Researcher: How does a small helical protein grip a surface where charged arginines sit among small nonpolar groups? It has to complement the charges and cover the nonpolar patches without burying polar atoms unpartnered. That is the problem at this site on a MerR family transcriptional regulator from Actinomycetota.

The target sequence is: MTSGQEAVFVISVAARLSGLHPQTLRIYERRGLVAPYRTQGGTRRYSQQDIDRLHLIGELTSAGLNLEGVKMVMELQAELTALRKQQKVRRRQRNVLAATAGRAAQLEAENERLRSKIRELDDRLGAVSGELEGLRRIYYRNLPDQADADNG

The starting minibinder is: SNLEDIADHREDLASIKEEMEKLEAKGLENSPEAQKQYNLPKKYYADDQKLLAKEIAAEAEEEAEEESQ

The predicted pose of the binder on its target:
Amino acid sequence: MTSGQEAVFVISVAARLSGLHPQTLRIYERRGLVAPYRTQGGTRRYSQQDIDRLHLIGELTSAGLNLEGVKMVMELQAELTALRKQQKVRRRQRNVLAATAGRAAQLEAENERLRSKIRELDDRLGAVSGELEGLRRIYYRNLPDQADADNG
Amino acid sequence: SNLEDIADHREDLASIKEEMEKLEAKGLENSPEAQKQYNLPKKYYADDQKLLAKEIAAEAEEEAEEESQ
């Protein structure tokens, strides 16, 4: 089964599949109701989506719409489809943003934990340095003029 | 333009003829279904030839009328 996006049908096949005459297909193209792909040689190629579009035009004209009315309905349908796709894209973007925001929040929490750890280690180092300085003062007070004896 | 329409119809005629040639290569006398499949593009080809002839004649009339003015 041909995918709806692949333009494979020449005009006689598209006419048969749509139940329309080739000249009707040309009129619809000139009116902007269908836009078949053109090969390098200029030959029209219709996709399954084009055939479905031609069937829709037939349904609307059978319901009593003129081609201007058909064009308005098809433009509204295209806009509705585009808005629904945009809604899906925005929902996906919000999901990505939420995941990114979640990752950022995780990184901030880890940064805060690391800052707390660094502060704790710095306090410990300061306390040890102070104890060592205090011991050095006591030790050197009890020894006359021995400023550099502990050079290691 | 009318000249662009004429060019378009010639391209369409070529594509329909290619379809007819493919069906002919399969053997039209082999089944009623093959003949039935061939009859539709054959009709479209004949219809398009008539339309093209009318467009060419209309173009010639426009050119003659413009020359007389």
């Amino acid at each position: 089964m041909t995918s709806g996006q692949e333009a494979v049908f020449v005009i006689s096949v598209a006419a048969r599949l749509s139940g329309l005459h080739p000249q009707t297909l040309r009129i619809y193209e000139r009116r902007g109701l269908v836009a078949p792909y053109r090969t390098q040689g200029g030959t029209r190629r219709y996709s399954q989506q084009d055939i479905d579009r031609l069937h829709l035009i037939g349904e609307l004209t059978s319901a009593g719409l003129n081609l201007e009315g058909v064009k308005m309905v098809m433009e509204l349908q295209a806009e509705l489809t585009a808005l629904r796709k945009q809604q899906k894209v925005r929902r996906r973007q919000r999901n990505v943003l939420a995941a990114t925001a979640g990752r950022a929040a995780q990184l901030e929490a880890e940064n805060e934990r690391l800052r707390s750890k660094i502060r704790e280690l710095d306090d410990r180092l300061g306390a040890v340095s102070g104890e060592l300085e205090g011991l050095r003062r006591i030790y050197y007070r009890n020894l006359p003029d021995q400023a550099d004896a502990d050079n290691g | 333009s009318n000249l662009e329409d004429i060019a378009d119809h010639r391209e369409d005629l070529a594509s329909i003829k290619e379809e007819m040639e493919k069906l002919e290569a399969k053997g039209l006398e082999n089944s009623p279904e093959a003949q039935k499949q061939y009859n539709l593009p054959k009709k479209y080809y004949a219809d398009d030839q008539k339309l093209l002839a009318k467009e060419i004649a209309a173009e010639a009339e426009e050119e003659a009328e413009e020359e007389s003015q």

Modeller: Every structure here, and every gain, loss or lack of change, is a computed estimate rather than a measurement. The binder meets the target with two helices, and each design is compared with the best so far, the working design.

Researcher: What does S15E/D47Y do to the starting binder?

Modeller: The predicted effect is negative. Originally, S15 in the first helix rests against target V10, and D47 in the second hydrogen-bonds to target H21. Both replacements are larger and may crowd those spots, but the variant has no reliable pose to show it.

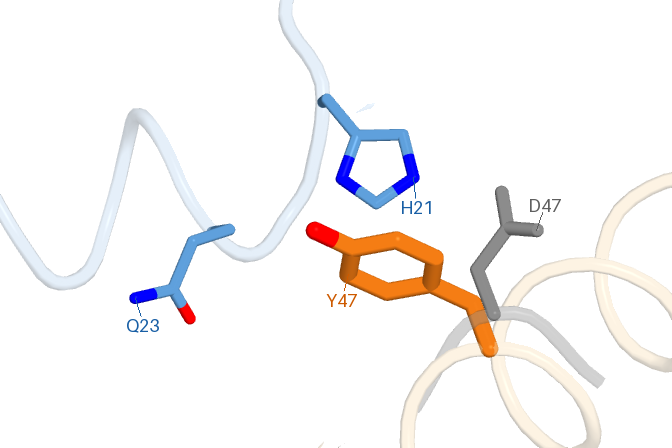
D47Y is overlaid on the earlier pose near target H21 and Q23, with the old side chain gray, the new one orange and target residues blue. In every panel, a dashed line is a polar contact in that particular model; the text counts only contacts that most of the models share.

Researcher: And D8E/L51M?

Modeller: It is predicted to bind more weakly. D8, in the first helix, forms salt bridges with target R38 and R44, while L51, in the second, lies against target Q23. The mutations preserve charge and nonpolar character respectively, yet the placement becomes uncertain, so the cause is unclear.

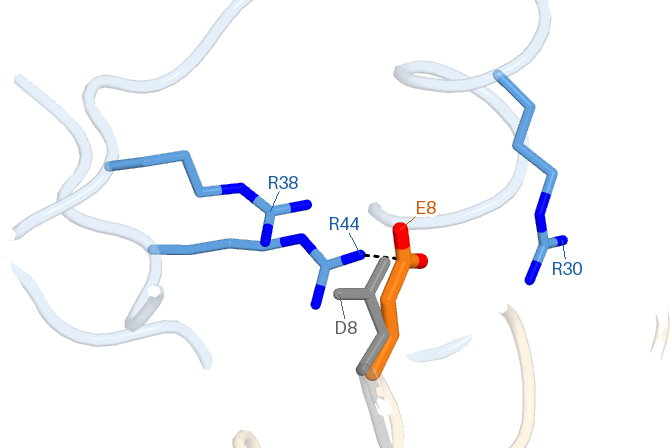
D8E is shown with target R30, R38 and R44.

Researcher: What if the pair is L40K/L51M?

Modeller: That comes out behind in the prediction, with no dependable binding mode. L40, in the second helix, leans on target R16. Lysine would put a positive charge beside that arginine, a plausible cost, though L51M may contribute too.

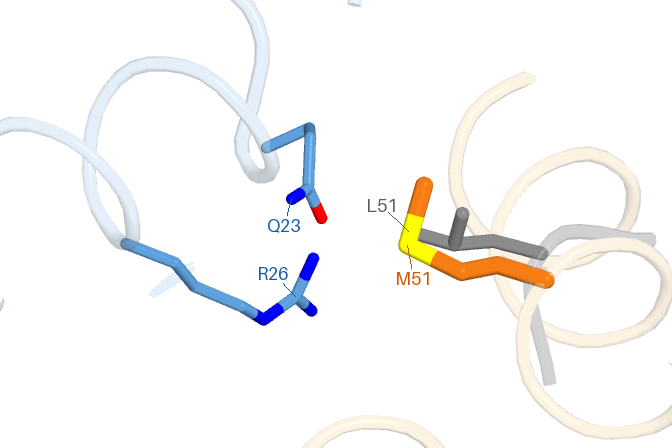
L51M appears beside target Q23 and R26.

Researcher: How does E19R/L51F fare?

Modeller: It is a poorer predicted binder. E19, in the first helix, hydrogen-bonds to target S12 and touches target V13. Arginine reverses its charge near an arginine-rich surface, and phenylalanine adds a rigid ring by target Q23. Either might explain why no convincing arrangement emerges.

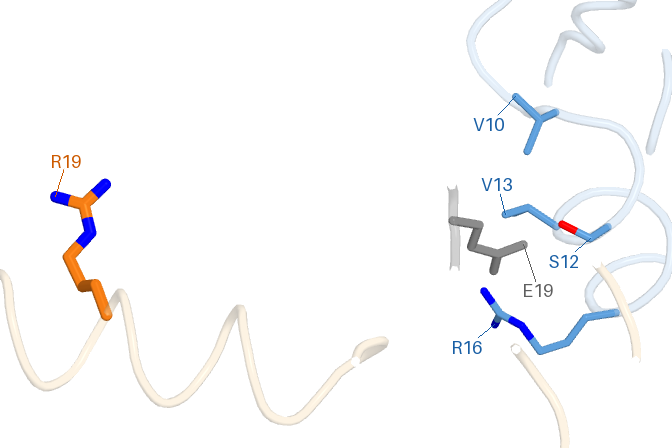
E19R is overlaid on the earlier pose near target V10, S12, V13 and R16.

Researcher: What about D8S/D47E?

Modeller: The pair is expected to reduce affinity. Serine cannot replace D8's salt bridges, and glutamate lengthens the side chain that meets target H21. I suspect the lost charge, but the pose is unresolved and neither mutation is isolated.

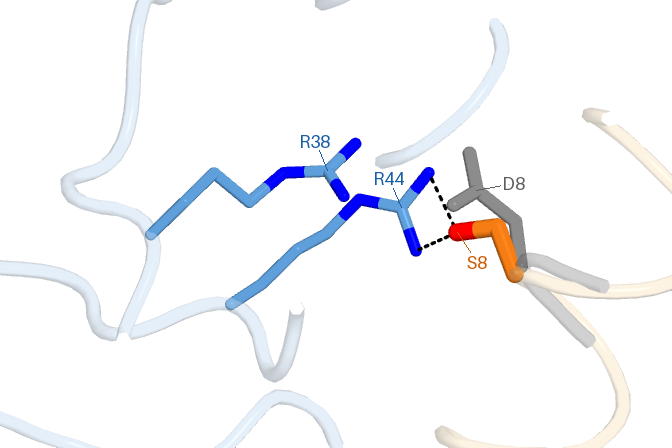
D8S is shown with target R38 and R44.

Researcher: What happens with E11R/D47H?

Modeller: It comes out ahead in the prediction and becomes the working design. E11, in the first helix, only grazes target G41, G42 and T43. Arginine lies against G42 and hydrogen-bonds to its backbone, which glycine leaves accessible. H47 still touches target H21 but loses the hydrogen bond. The new backbone contact may outweigh both that loss and the arginine's closeness to positively charged target R38.

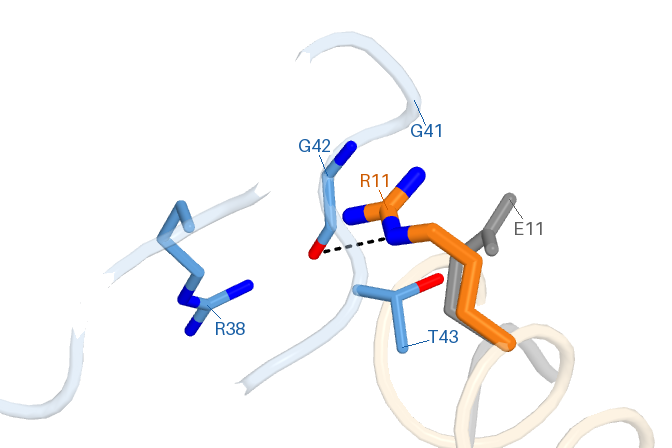
E11R is shown with target R38, G41, G42 and T43.

Researcher: On that background, what does H9L/Q37E do?

Modeller: The predicted effect is positive, and both mutations are carried forward. H9, in the first helix, hydrogen-bonds to target R26 and rests on it, whereas leucine hardly reaches it. Binder D12 also stops packing against R26. In the second helix, Q37 has no consistent partner, and glutamate just brushes target R16. Added charge attraction may help, but these contacts do not really explain the gain.

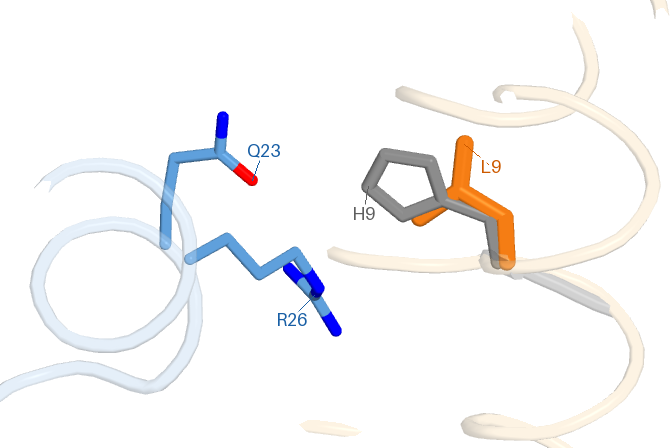
H9L appears beside target Q23 and R26.

Researcher: How about D8E/Y44M?

Modeller: It is a much poorer predicted binder, without a trustworthy pose. Y44, in the second helix, sits against target S12, A15, H21 and P22. Flexible methionine probably cannot cover that patch as a flat ring does, although the longer acid at position 8 could share the blame.

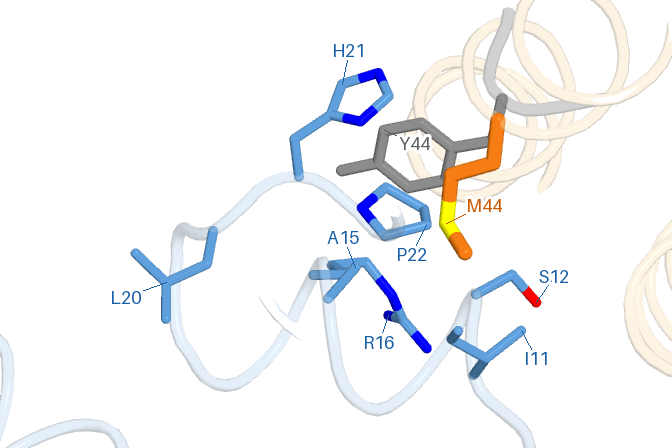
Y44M is overlaid on the earlier pose among target S12, A15, H21, P22 and their neighbors.

Researcher: And E19L/D48G?

Modeller: This design is predicted to bind far more weakly. In the working design, E19 touches target V13, and D48, in the second helix, forms a salt bridge with target R26. Glycine removes that bridge and tends to destabilize helices, while leucine removes another negative charge. These are inferences, since the variant cannot be placed reliably.

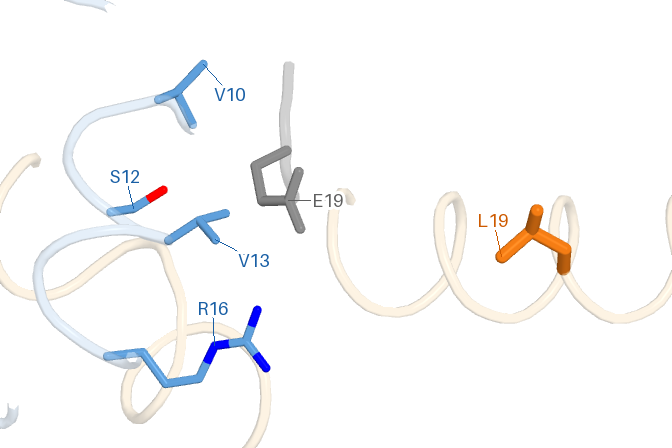
E19L is overlaid on the earlier pose near target V10, S12, V13 and R16.

Researcher: What does the prediction make of R11M/I16R?

Modeller: The predicted effect is strongly negative, and the docking is uncertain. Methionine cannot make the hydrogen bond from binder R11 to target G42. I16, in the first helix, nestles against target I11 and S12, so arginine there would push a charge into a partly nonpolar contact.

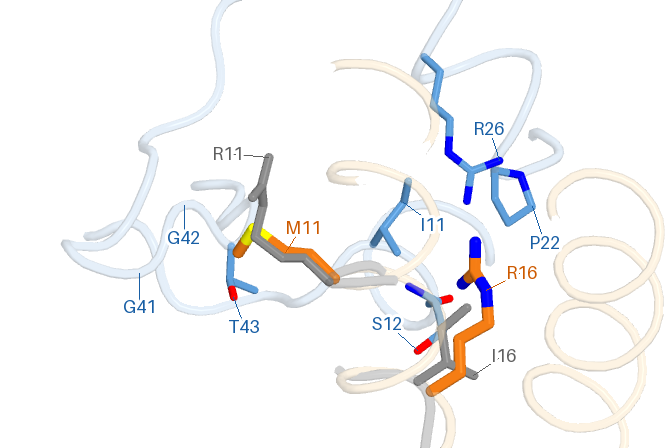
R11M/I16R is overlaid on the earlier pose near target I11, S12 and G41 to T43.

Researcher: Where does D8E/L9N land?

Modeller: Far behind in the prediction, with no settled pose. L9 has only a glancing contact with target R26, so there is little direct interaction to lose. Asparagine favors helices less than leucine, and glutamate may shift the bridges to target R38 and R44, but the contacts give no clear answer.

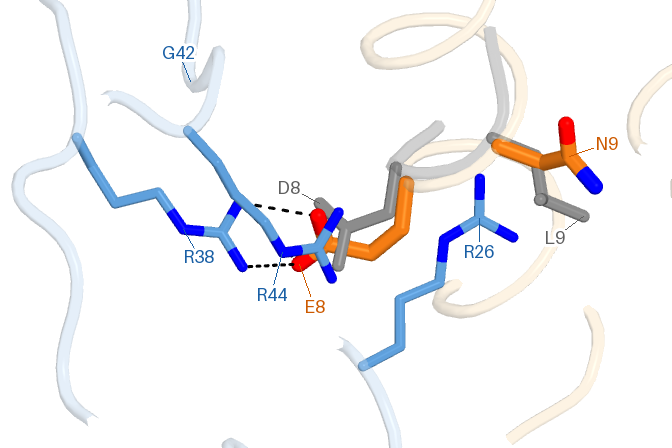
D8E/L9N is shown with target R26, R38, G42 and R44.

Researcher: What about L40M/Y44R?

Modeller: Those mutations are expected to reduce affinity sharply. Methionine replaces the leucine resting on target R16, and arginine replaces the ring covering target A15 and P22. No credible pose results. A charge on that patch seems unsuitable, though this pair cannot establish it.

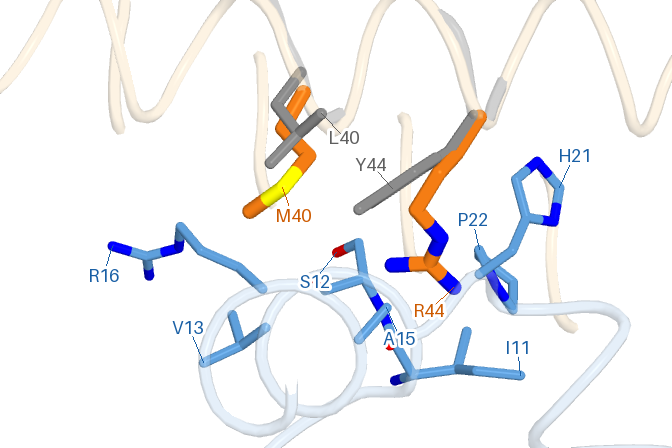
L40M/Y44R is overlaid on the earlier pose near target S12, A15, R16, H21 and P22.

Researcher: And Y44F/H47D?

Modeller: It is predicted to bind more tightly, making it the new working design. Phenylalanine covers the same target residues as tyrosine, S12, A15, H21 and P22, suggesting that the ring matters and the hydroxyl is dispensable. Restoring D47 recovers the hydrogen bond to target H21. Either mutation could supply the gain. The return to aspartate also hints that R11 drove the earlier E11R/D47H improvement.

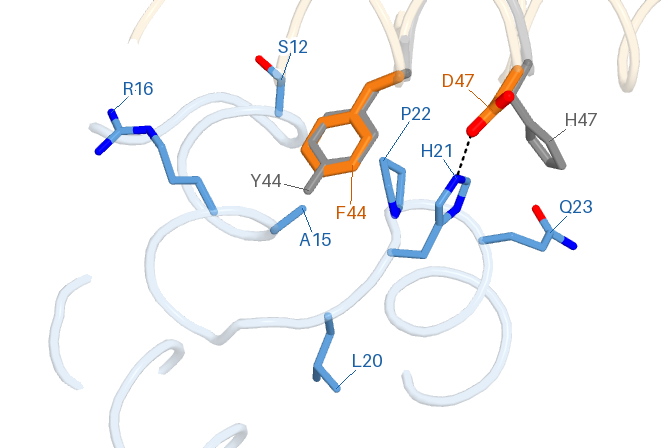
Y44F/H47D is shown with target S12, A15, H21, P22 and their neighbors.

Researcher: What does D5P/I16V do from there?

Modeller: It makes a poorer predicted binder. D5 bridges to target R30 in the starting design, but here neither it nor proline has a lasting partner. Valine, one carbon smaller than I16, keeps target S12 but loses target I11. That lost nonpolar contact is a likely cost, although proline might also disturb the first helix.

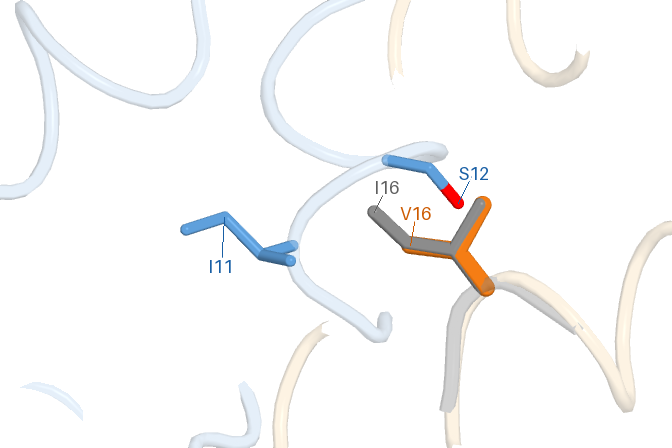
I16V appears beside target I11 and S12.

Researcher: How does D12T/E19R compare?

Modeller: It comes out far behind in the prediction. D12, in the first helix, bridges target R26 and R44 and touches target I11. Threonine cannot form those salt bridges, and arginine reverses the charge of E19, which again hydrogen-bonds to target S12. The pose is unreliable, but losing two acids plausibly weakens attraction to this positive surface.

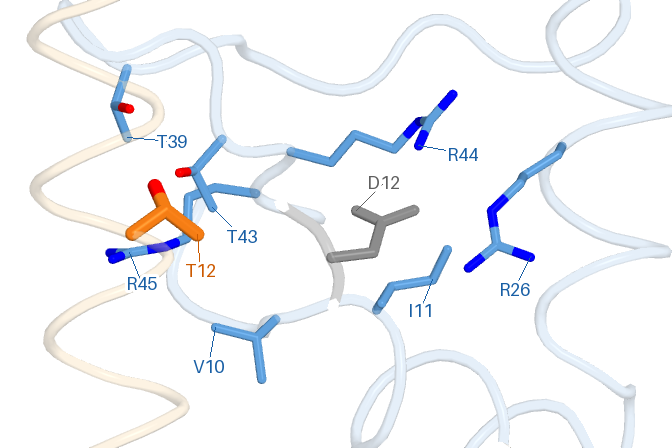
D12T is overlaid on the earlier pose near target I11, R26, R44 and their neighbors.

Researcher: And S15Q/E19W?

Modeller: A large reduction in affinity is expected. Glutamine enlarges the small residue against target V10, while tryptophan puts a bulky ring where glutamate accepts a hydrogen bond from target S12. Crowding is a reasonable guess, with no firm pose to confirm it.

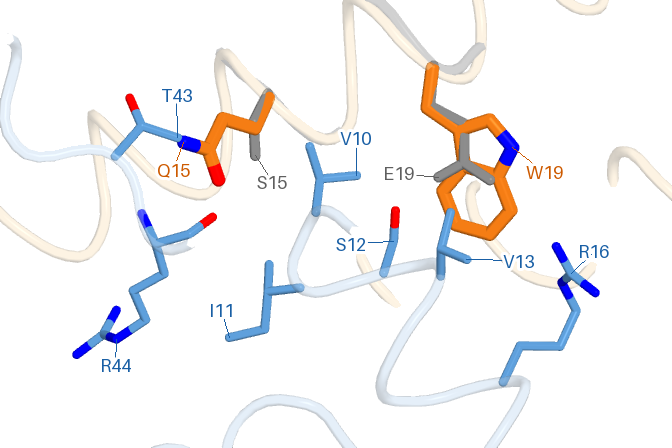
S15Q/E19W is overlaid on the earlier pose near target V10, S12, V13 and R16.

Researcher: What is the result of D8E/L51D?

Modeller: The predicted effect is strongly negative, leaving the binder's position in doubt. Besides lengthening the acid facing target R38 and R44, this swaps the leucine against target Q23 for a short, charged group. Negative charge may not substitute for nonpolar packing there.

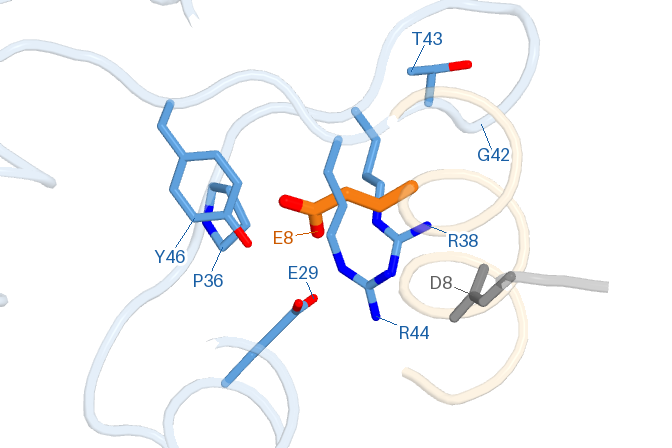
D8E is overlaid on the earlier pose near target R38, R44 and their neighbors.

Researcher: And D8E/R11Q?

Modeller: It is predicted to bind more weakly. E8 keeps both salt bridges to target R38 and R44, so glutamate can reach those partners. Q11 hydrogen-bonds to the backbone of target G41, but gives up arginine's bond and packing at G42. That loss may outweigh relief from repulsion near R38, though D8E could still carry a cost.

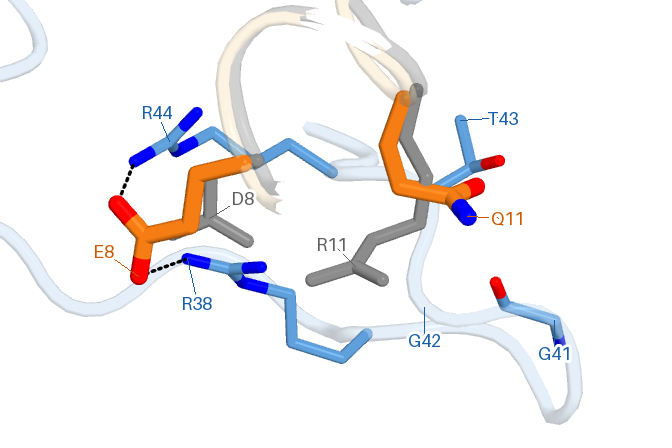
D8E/R11Q is shown with target R38, G41, G42, T43 and R44.

Researcher: Which design is best overall?

Modeller: The one reached with Y44F/H47D. Relative to the start it carries H9L/E11R/Q37E/Y44F, and it is a far better predicted binder. Its modelled interface is well defined, with E37 now forming a salt bridge to target R16.

Its sequence is: SNLEDIADLRRDLASIKEEMEKLEAKGLENSPEAQKEYNLPKKFYADDQKLLAKEIAAEAEEEAEEESQ

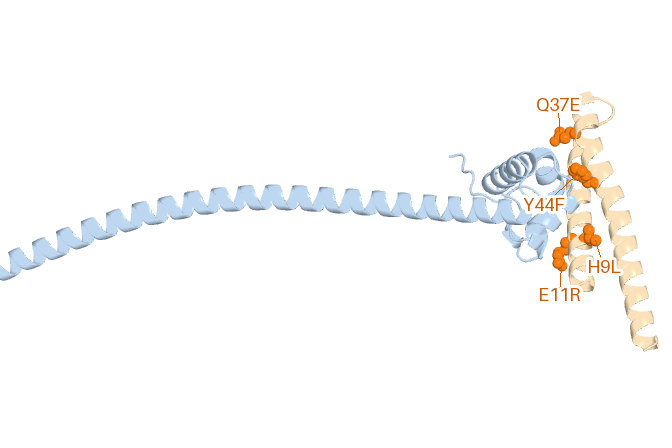
The final complex shows the target in pale blue, the binder in pale orange and side chains differing from the start as orange spheres.

Researcher: So what does this target want from a binder?

Modeller: The predictions favor acids facing its arginines: binder D8 for R38 and R44, D12 for R26 and R44, D48 for R26, and E37 for R16. They favor hydrogen bonds from binder E19 to target S12, D47 to H21, and R11 to the G42 backbone. Packing comes from binder F44's ring over target S12, A15, H21 and P22, I16 against I11, L40 against R16, L51 against Q23, and small S15 against V10.

The predictions argue against removing those acids, replacing the ring with a flexible chain, shrinking I16, enlarging S15 or putting charge on the nonpolar anchors. Every design containing D8E also falls behind, so aspartate is the safer choice there. Because all the mutations come in pairs, each preference at a single position remains an inference.